Side-chain substitutions in a minibinder designed against a Spiroplasma PvuRts1 I-like protein

Target sequence: MEKELIKLSDKDDISYELISEIIYKYFTHDGKNILKGSDYRINNNQRVWFINFAHIKKIKQIIEKEKYAIYPSDDLNEIFLFNDTLSQKMLEQKYEKLNNNDEIIVFAKFKDNSKYEGYKFIGIFSLQGKVNKKPNHLLFKKIKNDFILRKGK

Starting binder sequence: SLLDKLKKMTKKERKEFFEKVADEEFAKEKDTLPPQELRDQKDIYVDHLMGLALRAIEESEEAEQ

Predicted structure:
Amino acid sequence: MEKELIKLSDKDDISYELISEIIYKYFTHDGKNILKGSDYRINNNQRVWFINFAHIKKIKQIIEKEKYAIYPSDDLNEIFLFNDTLSQKMLEQKYEKLNNNDEIIVFAKFKDNSKYEGYKFIGIFSLQGKVNKKPNHLLFKKIKNDFILRKGK
Amino acid sequence: SLLDKLKKMTKKERKEFFEKVADEEFAKEKDTLPPQELRDQKDIYVDHLMGLALRAIEESEEAEQ
């Protein structure tokens, strides 16, 4: 018999104020086993990230002053992680456990978008690596627009 | 109990309580993460704890019926 089929699309106009709502609804039966962190492995090749995007309109100032930011491309098909407190090699090593085959299900909070006051699903991403001509950056590219889950038990 | 204390708090009081918990949880990272990364990680953790607390309160009140 059919299990509950749940579909998230990056085109859905839905956001969640609380991370626990997302985890309970989509990723765990009781929510009690996920207590901390922004990176939750849900199976062998999938994990969930909760990201607070930097203020996109101020990103140049943030990069110069704060030495860390996570920010998207205009079309949300790319995510850049900037960390100038690490060398490029050390930054790549910090994230090497995210092999190129891991799917990263991303929920992001926007500081400069009044339409969304919480976390919105923006797609499934994969780590690509360093960014040409952008030192101390990692690039993640969107590989899927939709996340499909069979929730049972 | 912690649950009983949480039930008596306002939303603002709960957030402040969990911000202190997050400060303790991330004390070792204070000197090893960029300040903005640390703030983001704490904020995410507090959002998670706030949701867990709300769910625990709701379940407790349903069980009392």
């Amino acid at each position: 018999m059919e299990k509950e089929l749940i579909k998230l699309s990056d085109k859905d106009d839905i956001s969640y104020e609380l991370i626990s709502e997302i985890i309970y609804k989509y990723f765990t039966h009781d929510g009690k086993n996920i207590l901390k962190g922004s990176d939750y492995r849900i199976n062998n090749n999938q994990r969930v990230w909760f990201i607070n995007f930097a203020h996109i309109k101020k990103i140049k100032q943030i990069i110069e002053k704060e030495k860390y930011a996570i920010y998207p491309s205009d079309d949300l098909n790319e995510i850049f992680l900037f960390n100038d407190t690490l060398s490029q090699k050390m930054l790549e090593q910090k994230y090497e456990k995210l092999n190129n085959n891991d799917e990263i299900i991303v929920f992001a909070k926007f500081k400069d978008n009044s339409k969304y006051e919480g976390y919105k699903f923006i797609g499934i991403f994969s780590l690509q690596g360093k960014v040409n001509k952008k030192p101390n950056h990692l690039l993640f590219k969107k590989i899927k627009n939709d996340f499909i889950l069979r929730k049972g038990k | 109990s912690l649950l009983d204390k949480l039930k008596k708090m306002t939303k603002k009081e709960r957030k402040e309580f969990f911000e202190k918990v997050a400060d303790e949880e991330f004390a070792k990272e204070k000197d090893t993460l960029p300040p903005q990364e640390l703030r983001d990680q704490k904020d995410i953790y507090v959002d998670h704890l706030m949701g867990l607390a709300l769910r625990a309160i709701e379940e407790s009140e349903e069980a009392e019926q």

The target was a PvuRts1 I-like SET and RING associated domain-containing protein from Spiroplasma, possibly a single domain of it, and the binder was 65 residues long. All structures and outcomes described here were computed rather than measured.

The starting binder met the target mainly through its third helix. At the centre, binder Ile44 lay against target Ile19, Ser38, Phe50 and Asn52, and binder His48 against target Ile23, Ile34 and Leu35. Beside this largely hydrophobic patch, binder Asp47 paired with target Lys109. At one end, binder Pro34, Gln36 and Glu37 gathered around target Tyr68; at the other, binder Arg55 rested on target Tyr24.

1. For the Pro34→Ser + Arg55→Phe mutant, predicted binding deteriorated relative to the starting design. Binder Pro34, in the loop before helix 3, had contacted target Tyr68 and Thr85, while binder Arg55 had touched target Tyr24 and hydrogen-bonded to the backbone of target Asp30. Serine may have loosened the loop, and a phenylalanine side chain cannot donate that bond. The mutant could not be placed reliably, however, so neither explanation could be checked.

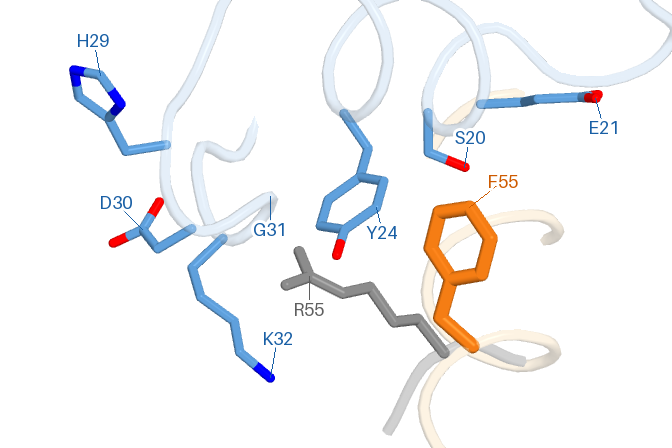
Arg55→Phe near target Tyr24 and Asp30, with the old side chain in gray, the new one in orange and target residues in blue. Throughout, dashed lines are the polar contacts of just the one model drawn; the text follows the consensus of the predictions, so the two can differ.

2. Pro34→Leu + Arg55→Phe pushed predicted binding downward, and the starting design was kept. Leucine preserved the nonpolar character of the loop position facing target Tyr68 and Thr85, but not the backbone constraint of proline. Again the complex was uncertain. Because this mutant shared Arg55→Phe with the previous one, the cost could have come from the phenylalanine, the loss of proline, or both.

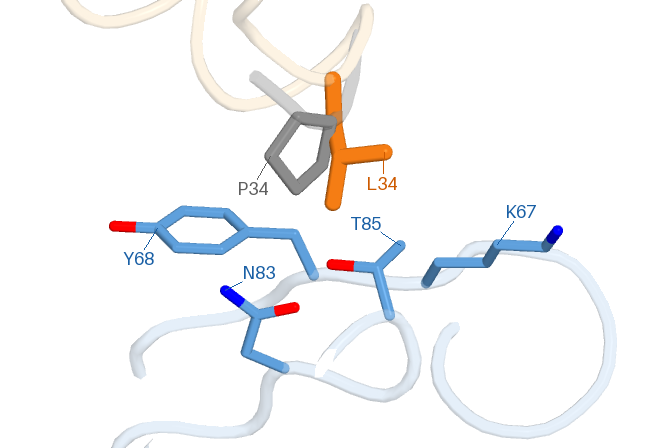
Pro34→Leu near target Lys67, Tyr68, Asn83 and Thr85.

3. Glu25→His + Gln41→Leu was of interest because it improved predicted binding, and it became the best design so far. In helix 2, binder Glu25 had formed a salt bridge with target Lys36, whereas histidine found no lasting partner. In helix 3, binder Gln41 had hydrogen-bonded to target Ser38, which leucine only grazed. Binder Tyr45 also lost its packing against target Leu35 and Lys36, while binder His48 gained contact with target Ile19. The helix may have settled better onto the hydrophobic patch, but neither substitution could be credited separately.

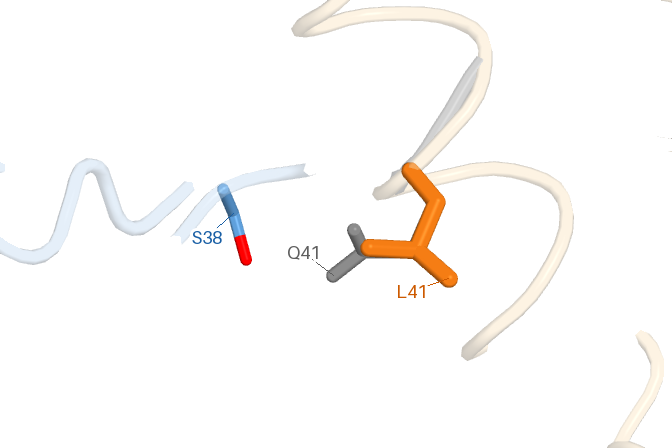
Gln41→Leu beside target Ser38.

4. Following Tyr45→Ala + Glu59→Val, the target was predicted to be bound less well than by the best design so far. Both positions lay in helix 3. Alanine, like binder Tyr45, only brushed target Leu35, and neither valine nor binder Glu59 held a stable contact in this background. Binder Pro34 gained contact with target Lys67, and binder Leu52 lost contact with target Ser20. These small changes did not clearly explain the decline.

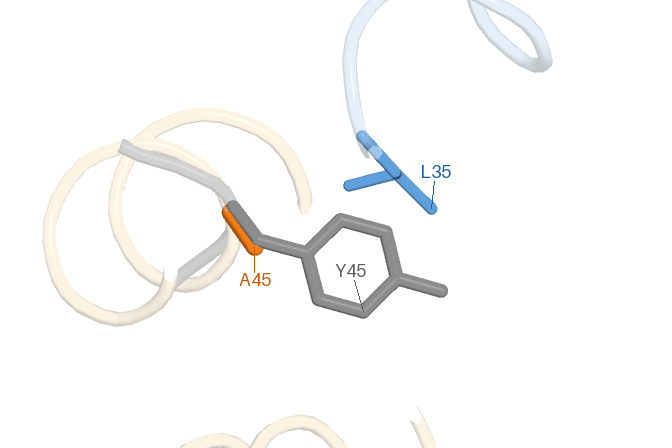
Tyr45→Ala beside target Leu35.

5. Once Glu62→Ala was in the sequence, predicted affinity was essentially unchanged, and the substitution was not retained. Neither side chain engaged the target from this position near the binder's C-terminus. Binder Leu52 again lost contact with target Ser20, suggesting that this contact mattered little by itself.

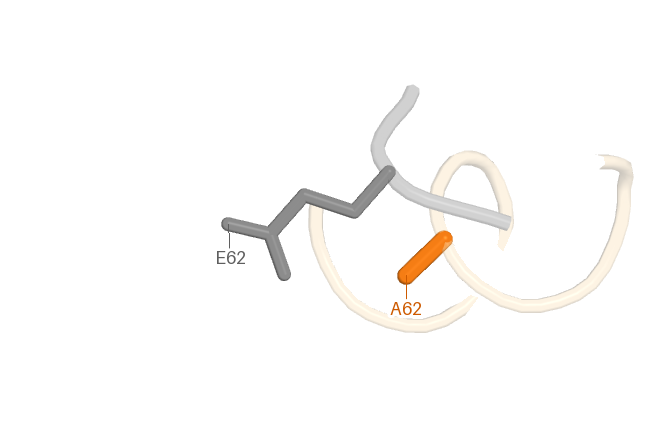
Glu62→Ala, with no target residue close enough to be drawn.

6. For the Arg55→Val mutant, modelled binding weakened. In the best design so far, binder Arg55 lay against target Tyr24, but valine made no persistent contact, and binder Leu52 also left target Ser20. The short, β-branched valine probably could not reach the tyrosine ring, and it is also less suited to a helix.

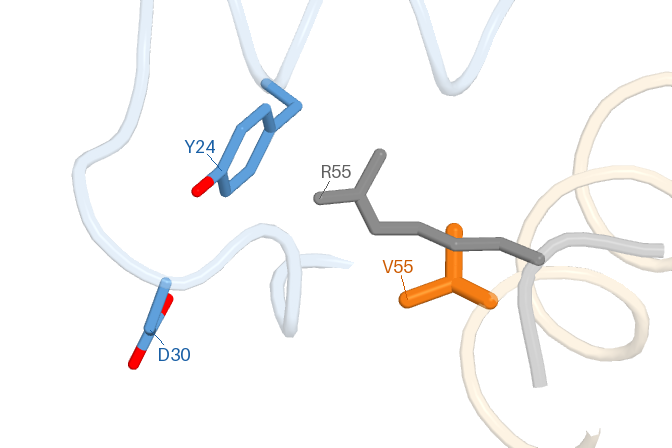
Arg55→Val near target Tyr24 and Asp30.

7. Arg55→His moved predicted binding neither up nor down to any real extent, so arginine was kept. Histidine preserved the contact with target Tyr24. Since it is planar and usually neutral, reaching the ring with a flat, polar group appeared more important than carrying a positive charge.

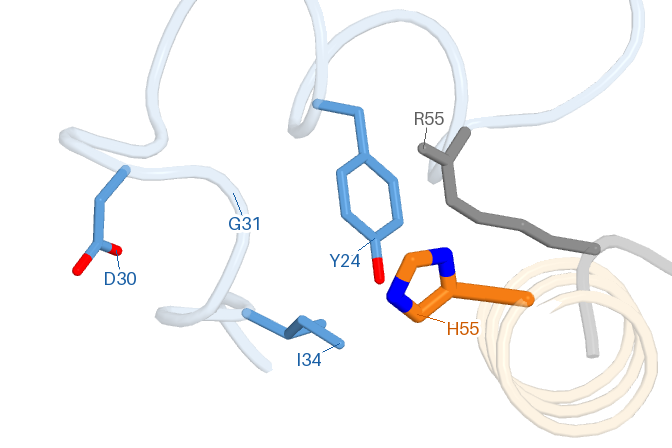
Arg55→His near target Tyr24, Asp30, Gly31 and Ile34.

8. Ile44→Gln + Leu52→Gln deserved attention because it severely impaired predicted binding. Binder Gln44 still touched target Ile19 and Phe50 and hydrogen-bonded to the latter's backbone, but lacked the isoleucine's contacts with target Ser38 and Asn52. Binder Gln52 did not keep the leucine's contact with target Ser20. Binder His48 also lost target Ile19, although binder Asp47 gained target Leu18. Burying an amide in the hydrophobic centre plausibly cost more than the new bond repaid, but the substitutions were not tested separately.

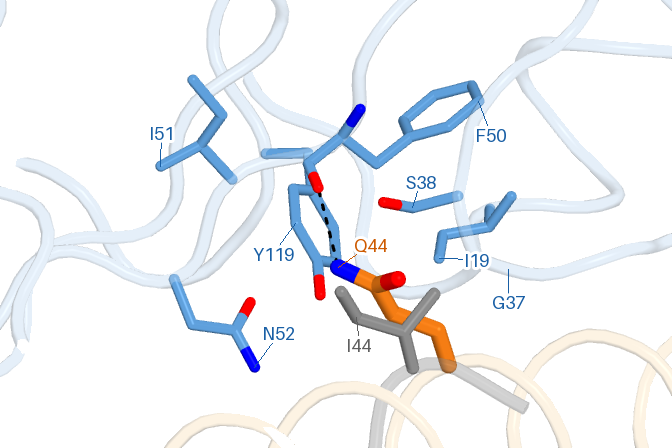
Ile44→Gln among target Ile19, Ser38, Phe50 and Asn52.

9. Following Glu37→Asp + Glu59→Tyr, the target was expected to be bound far more weakly than by the best design so far. Early in helix 3, binder Glu37 had lain against target Tyr68 and formed a salt bridge with target Lys94, while binder Glu59 had no regular partner. The mutant shortened one acid and replaced the other with a bulky ring. No dependable model of the complex emerged, leaving the cause unresolved.

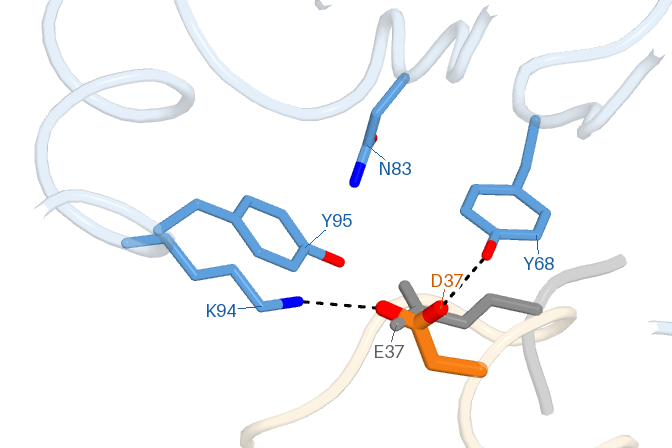
Glu37→Asp near target Tyr68, Asn83, Lys94 and Tyr95.

10. Once Asp47→Asn was in the sequence, predicted affinity was much higher, and this mutant became the best design so far. In the middle of helix 3, aspartate had formed a salt bridge with target Lys109. Asparagine instead hydrogen-bonded to the backbone of target Glu17 and Ile19 and fitted against target Leu18 and Ile19. Binder Asp43 took over the bridge to target Lys109 and hydrogen-bonded to target Asn52, while binder Leu52 lost target Ser20. Unlike a carboxylate, an amide both donates and accepts hydrogen bonds, which probably suited this exposed backbone while leaving the lysine to a neighbouring acid.

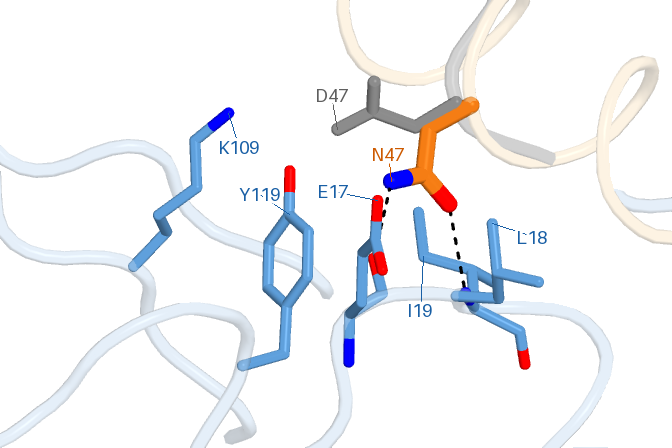
Asp47→Asn among target Glu17, Leu18, Ile19 and Lys109.

11. For the Leu41→Met mutant, predicted binding persisted at about the same level, and leucine was kept. Binder Leu41 had only skimmed target Ser38, and the more flexible methionine formed no stable contact. The position therefore appeared peripheral, tolerating either nonpolar side chain.

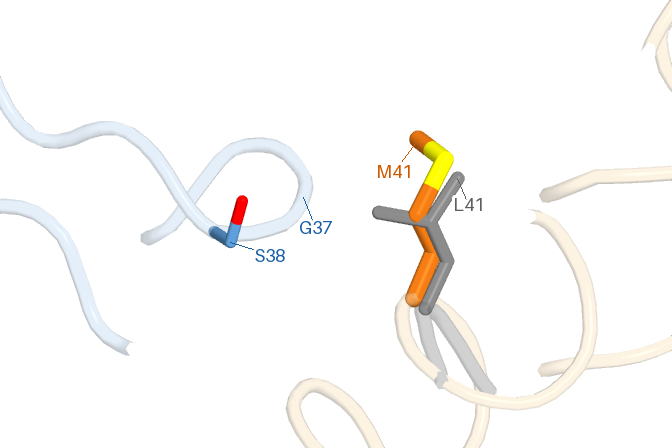
Leu41→Met near target Gly37 and Ser38.

12. Glu37→Lys + Gly51→Asn drove predicted binding sharply downward. The first substitution reversed the charge facing target Lys94. The second added a side chain where binder Gly51, in helix 3, had lightly touched target Leu18 and Ser20. Repulsion and crowding were both plausible, but the binder's placement was too uncertain to support either.

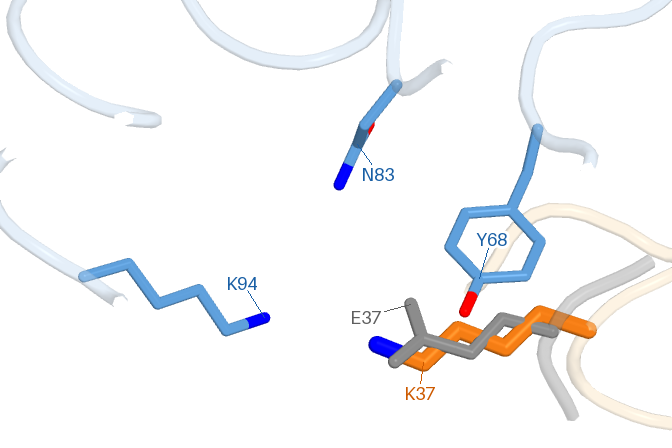
Glu37→Lys near target Tyr68, Asn83 and Lys94.

13. Glu37→Pro + Asp40→Gly was notable because it greatly weakened computed binding. Binder Glu37 had engaged target Tyr68 and Lys94, and binder Asp40 had rested on target Asn52. Proline lacks a backbone amide hydrogen and glycine is very flexible, so together they may have unsettled the start of helix 3. There was no trustworthy structure to confirm this.

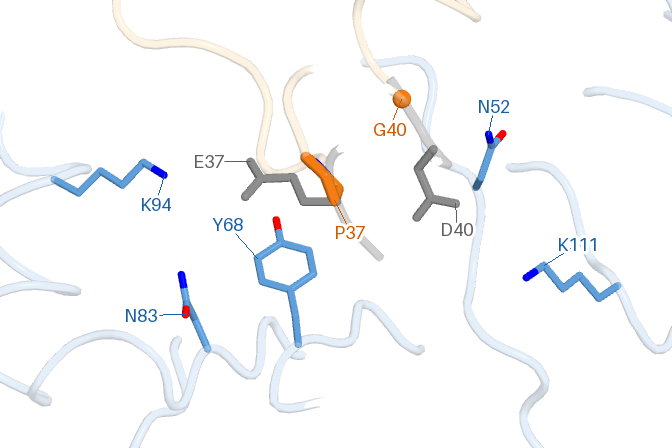
Glu37→Pro + Asp40→Gly near target Asn52, Tyr68, Lys94 and Lys111.

14. Following Asn47→Ser, modelled binding fell far below that of the best design so far. Serine still touched target Ile19 and bonded to its backbone, but lost target Glu17 and Leu18. Binder Asp43 lost its bonds to target Asn52 and Lys109, and binder His48 left target Ser20, although binder Leu52 gained target Ile34. Serine was probably too short to span the backbone groups that asparagine had joined.

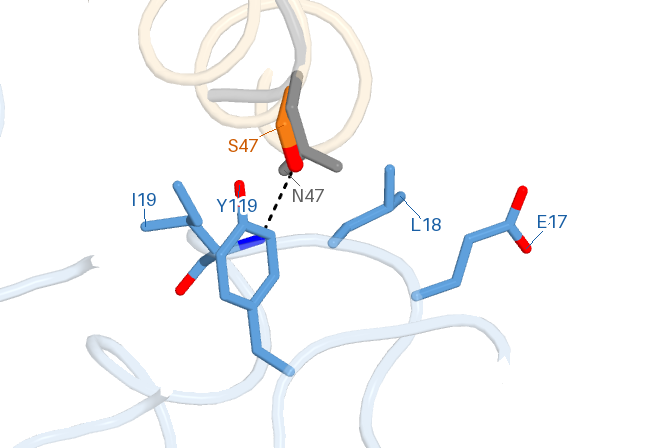
Asn47→Ser near target Glu17, Leu18, Ile19 and Tyr119.

15. With Gln36→Arg in the sequence, expected affinity was about the same, and glutamine was kept. At the start of helix 3, binder Gln36 had touched target Glu66 and Tyr68, hydrogen-bonding to the former. Arginine formed a salt bridge with target Glu66 and lay against target Ile62 and Tyr68. However, binder Asp43 lost its bonds to target Asn52 and Lys109, and binder Arg39 approached the like-charged target Lys111. Gains and losses may have cancelled.

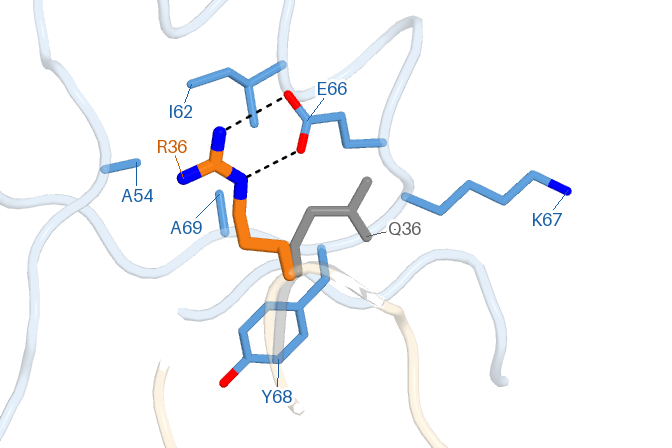
Gln36→Arg near target Ile62, Glu66 and Tyr68.

16. For the single Glu37→Pro mutant, predicted binding remained roughly level, and glutamate was kept. Proline held the contact with target Tyr68 but not the salt bridge, and the binder shifted. Binder Asp31 now paired with target Lys94, while binder Leu33 touched target Asp39 and made a backbone hydrogen bond to target Ser38. Binder Pro34 left target Tyr68 and Thr85, and binder Gln36 lost its bond to target Glu66. Since proline alone was tolerated, the decline in mutant 13 probably arose from Asp40→Gly, alone or in combination with it.

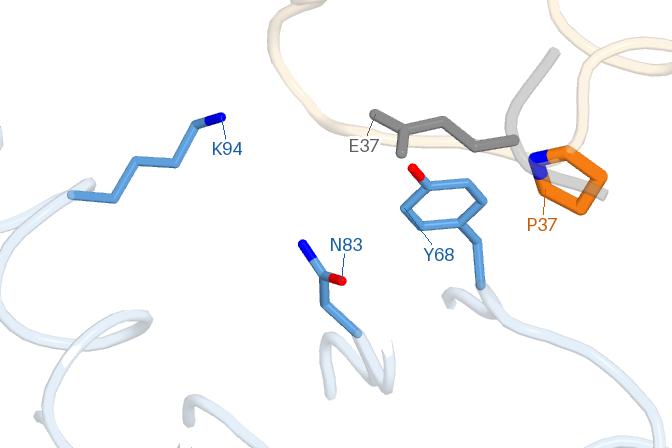
Glu37→Pro near target Tyr68, Asn83 and Lys94.

17. Asn47→Gly pushed predicted binding steeply downward. Without a side chain, binder position 47 lost its hold on target Glu17, Leu18 and Ile19. As with serine, binder Asp43 lost its bonds to target Asn52 and Lys109, and binder His48 left target Ser20. The recurring losses suggested that asparagine also helped to position its neighbours.

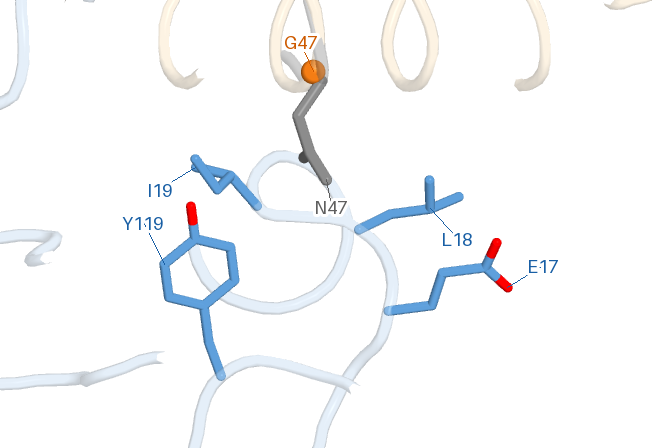
Asn47→Gly near target Glu17, Leu18, Ile19 and Tyr119.

The best design overall carried Glu25→His + Gln41→Leu + Asp47→Asn. Its interface was modelled with confidence, and it was predicted to bind far better than the starting design.

Final binder sequence: SLLDKLKKMTKKERKEFFEKVADEHFAKEKDTLPPQELRDLKDIYVNHLMGLALRAIEESEEAEQ

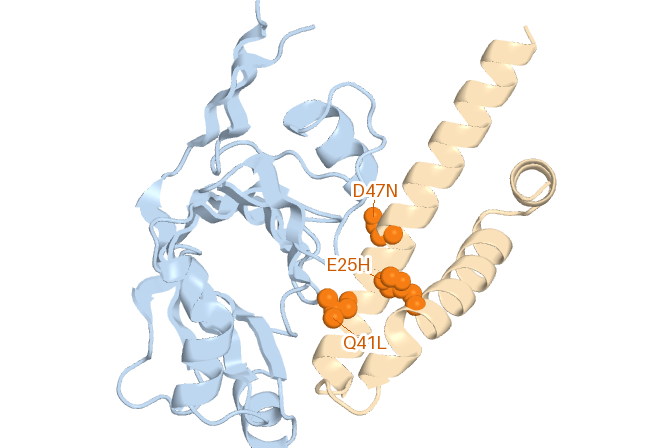
The final complex, with the target in pale blue, the binder in pale orange and side chains that differ from the start as orange spheres.

Against this target, the predictions most clearly favoured asparagine at binder position 47, bonded to the backbone of target Glu17 and Ile19, with binder Asp43 engaging target Asn52 and Lys109. Aspartate, serine and glycine in its place all fared much worse. The favoured design covered the patch around target Ile19 with hydrophobic binder Ile44 and the ring of binder His48. At binder position 55, arginine or histidine reached target Tyr24 and was preferred to valine. Binder Pro34, Gln36 and Glu37 held the end near target Tyr68, although arginine at 36 or proline at 37 was tolerated, as were methionine at 41 and alanine at 62.

The predictions also argued against glutamine at binder position 44, loss of proline at 34, aspartate or lysine at 37, glycine at 40, alanine at 45, asparagine at 51 and phenylalanine at 55. Each of these appeared only in double mutants, so its individual cost remained uncertain.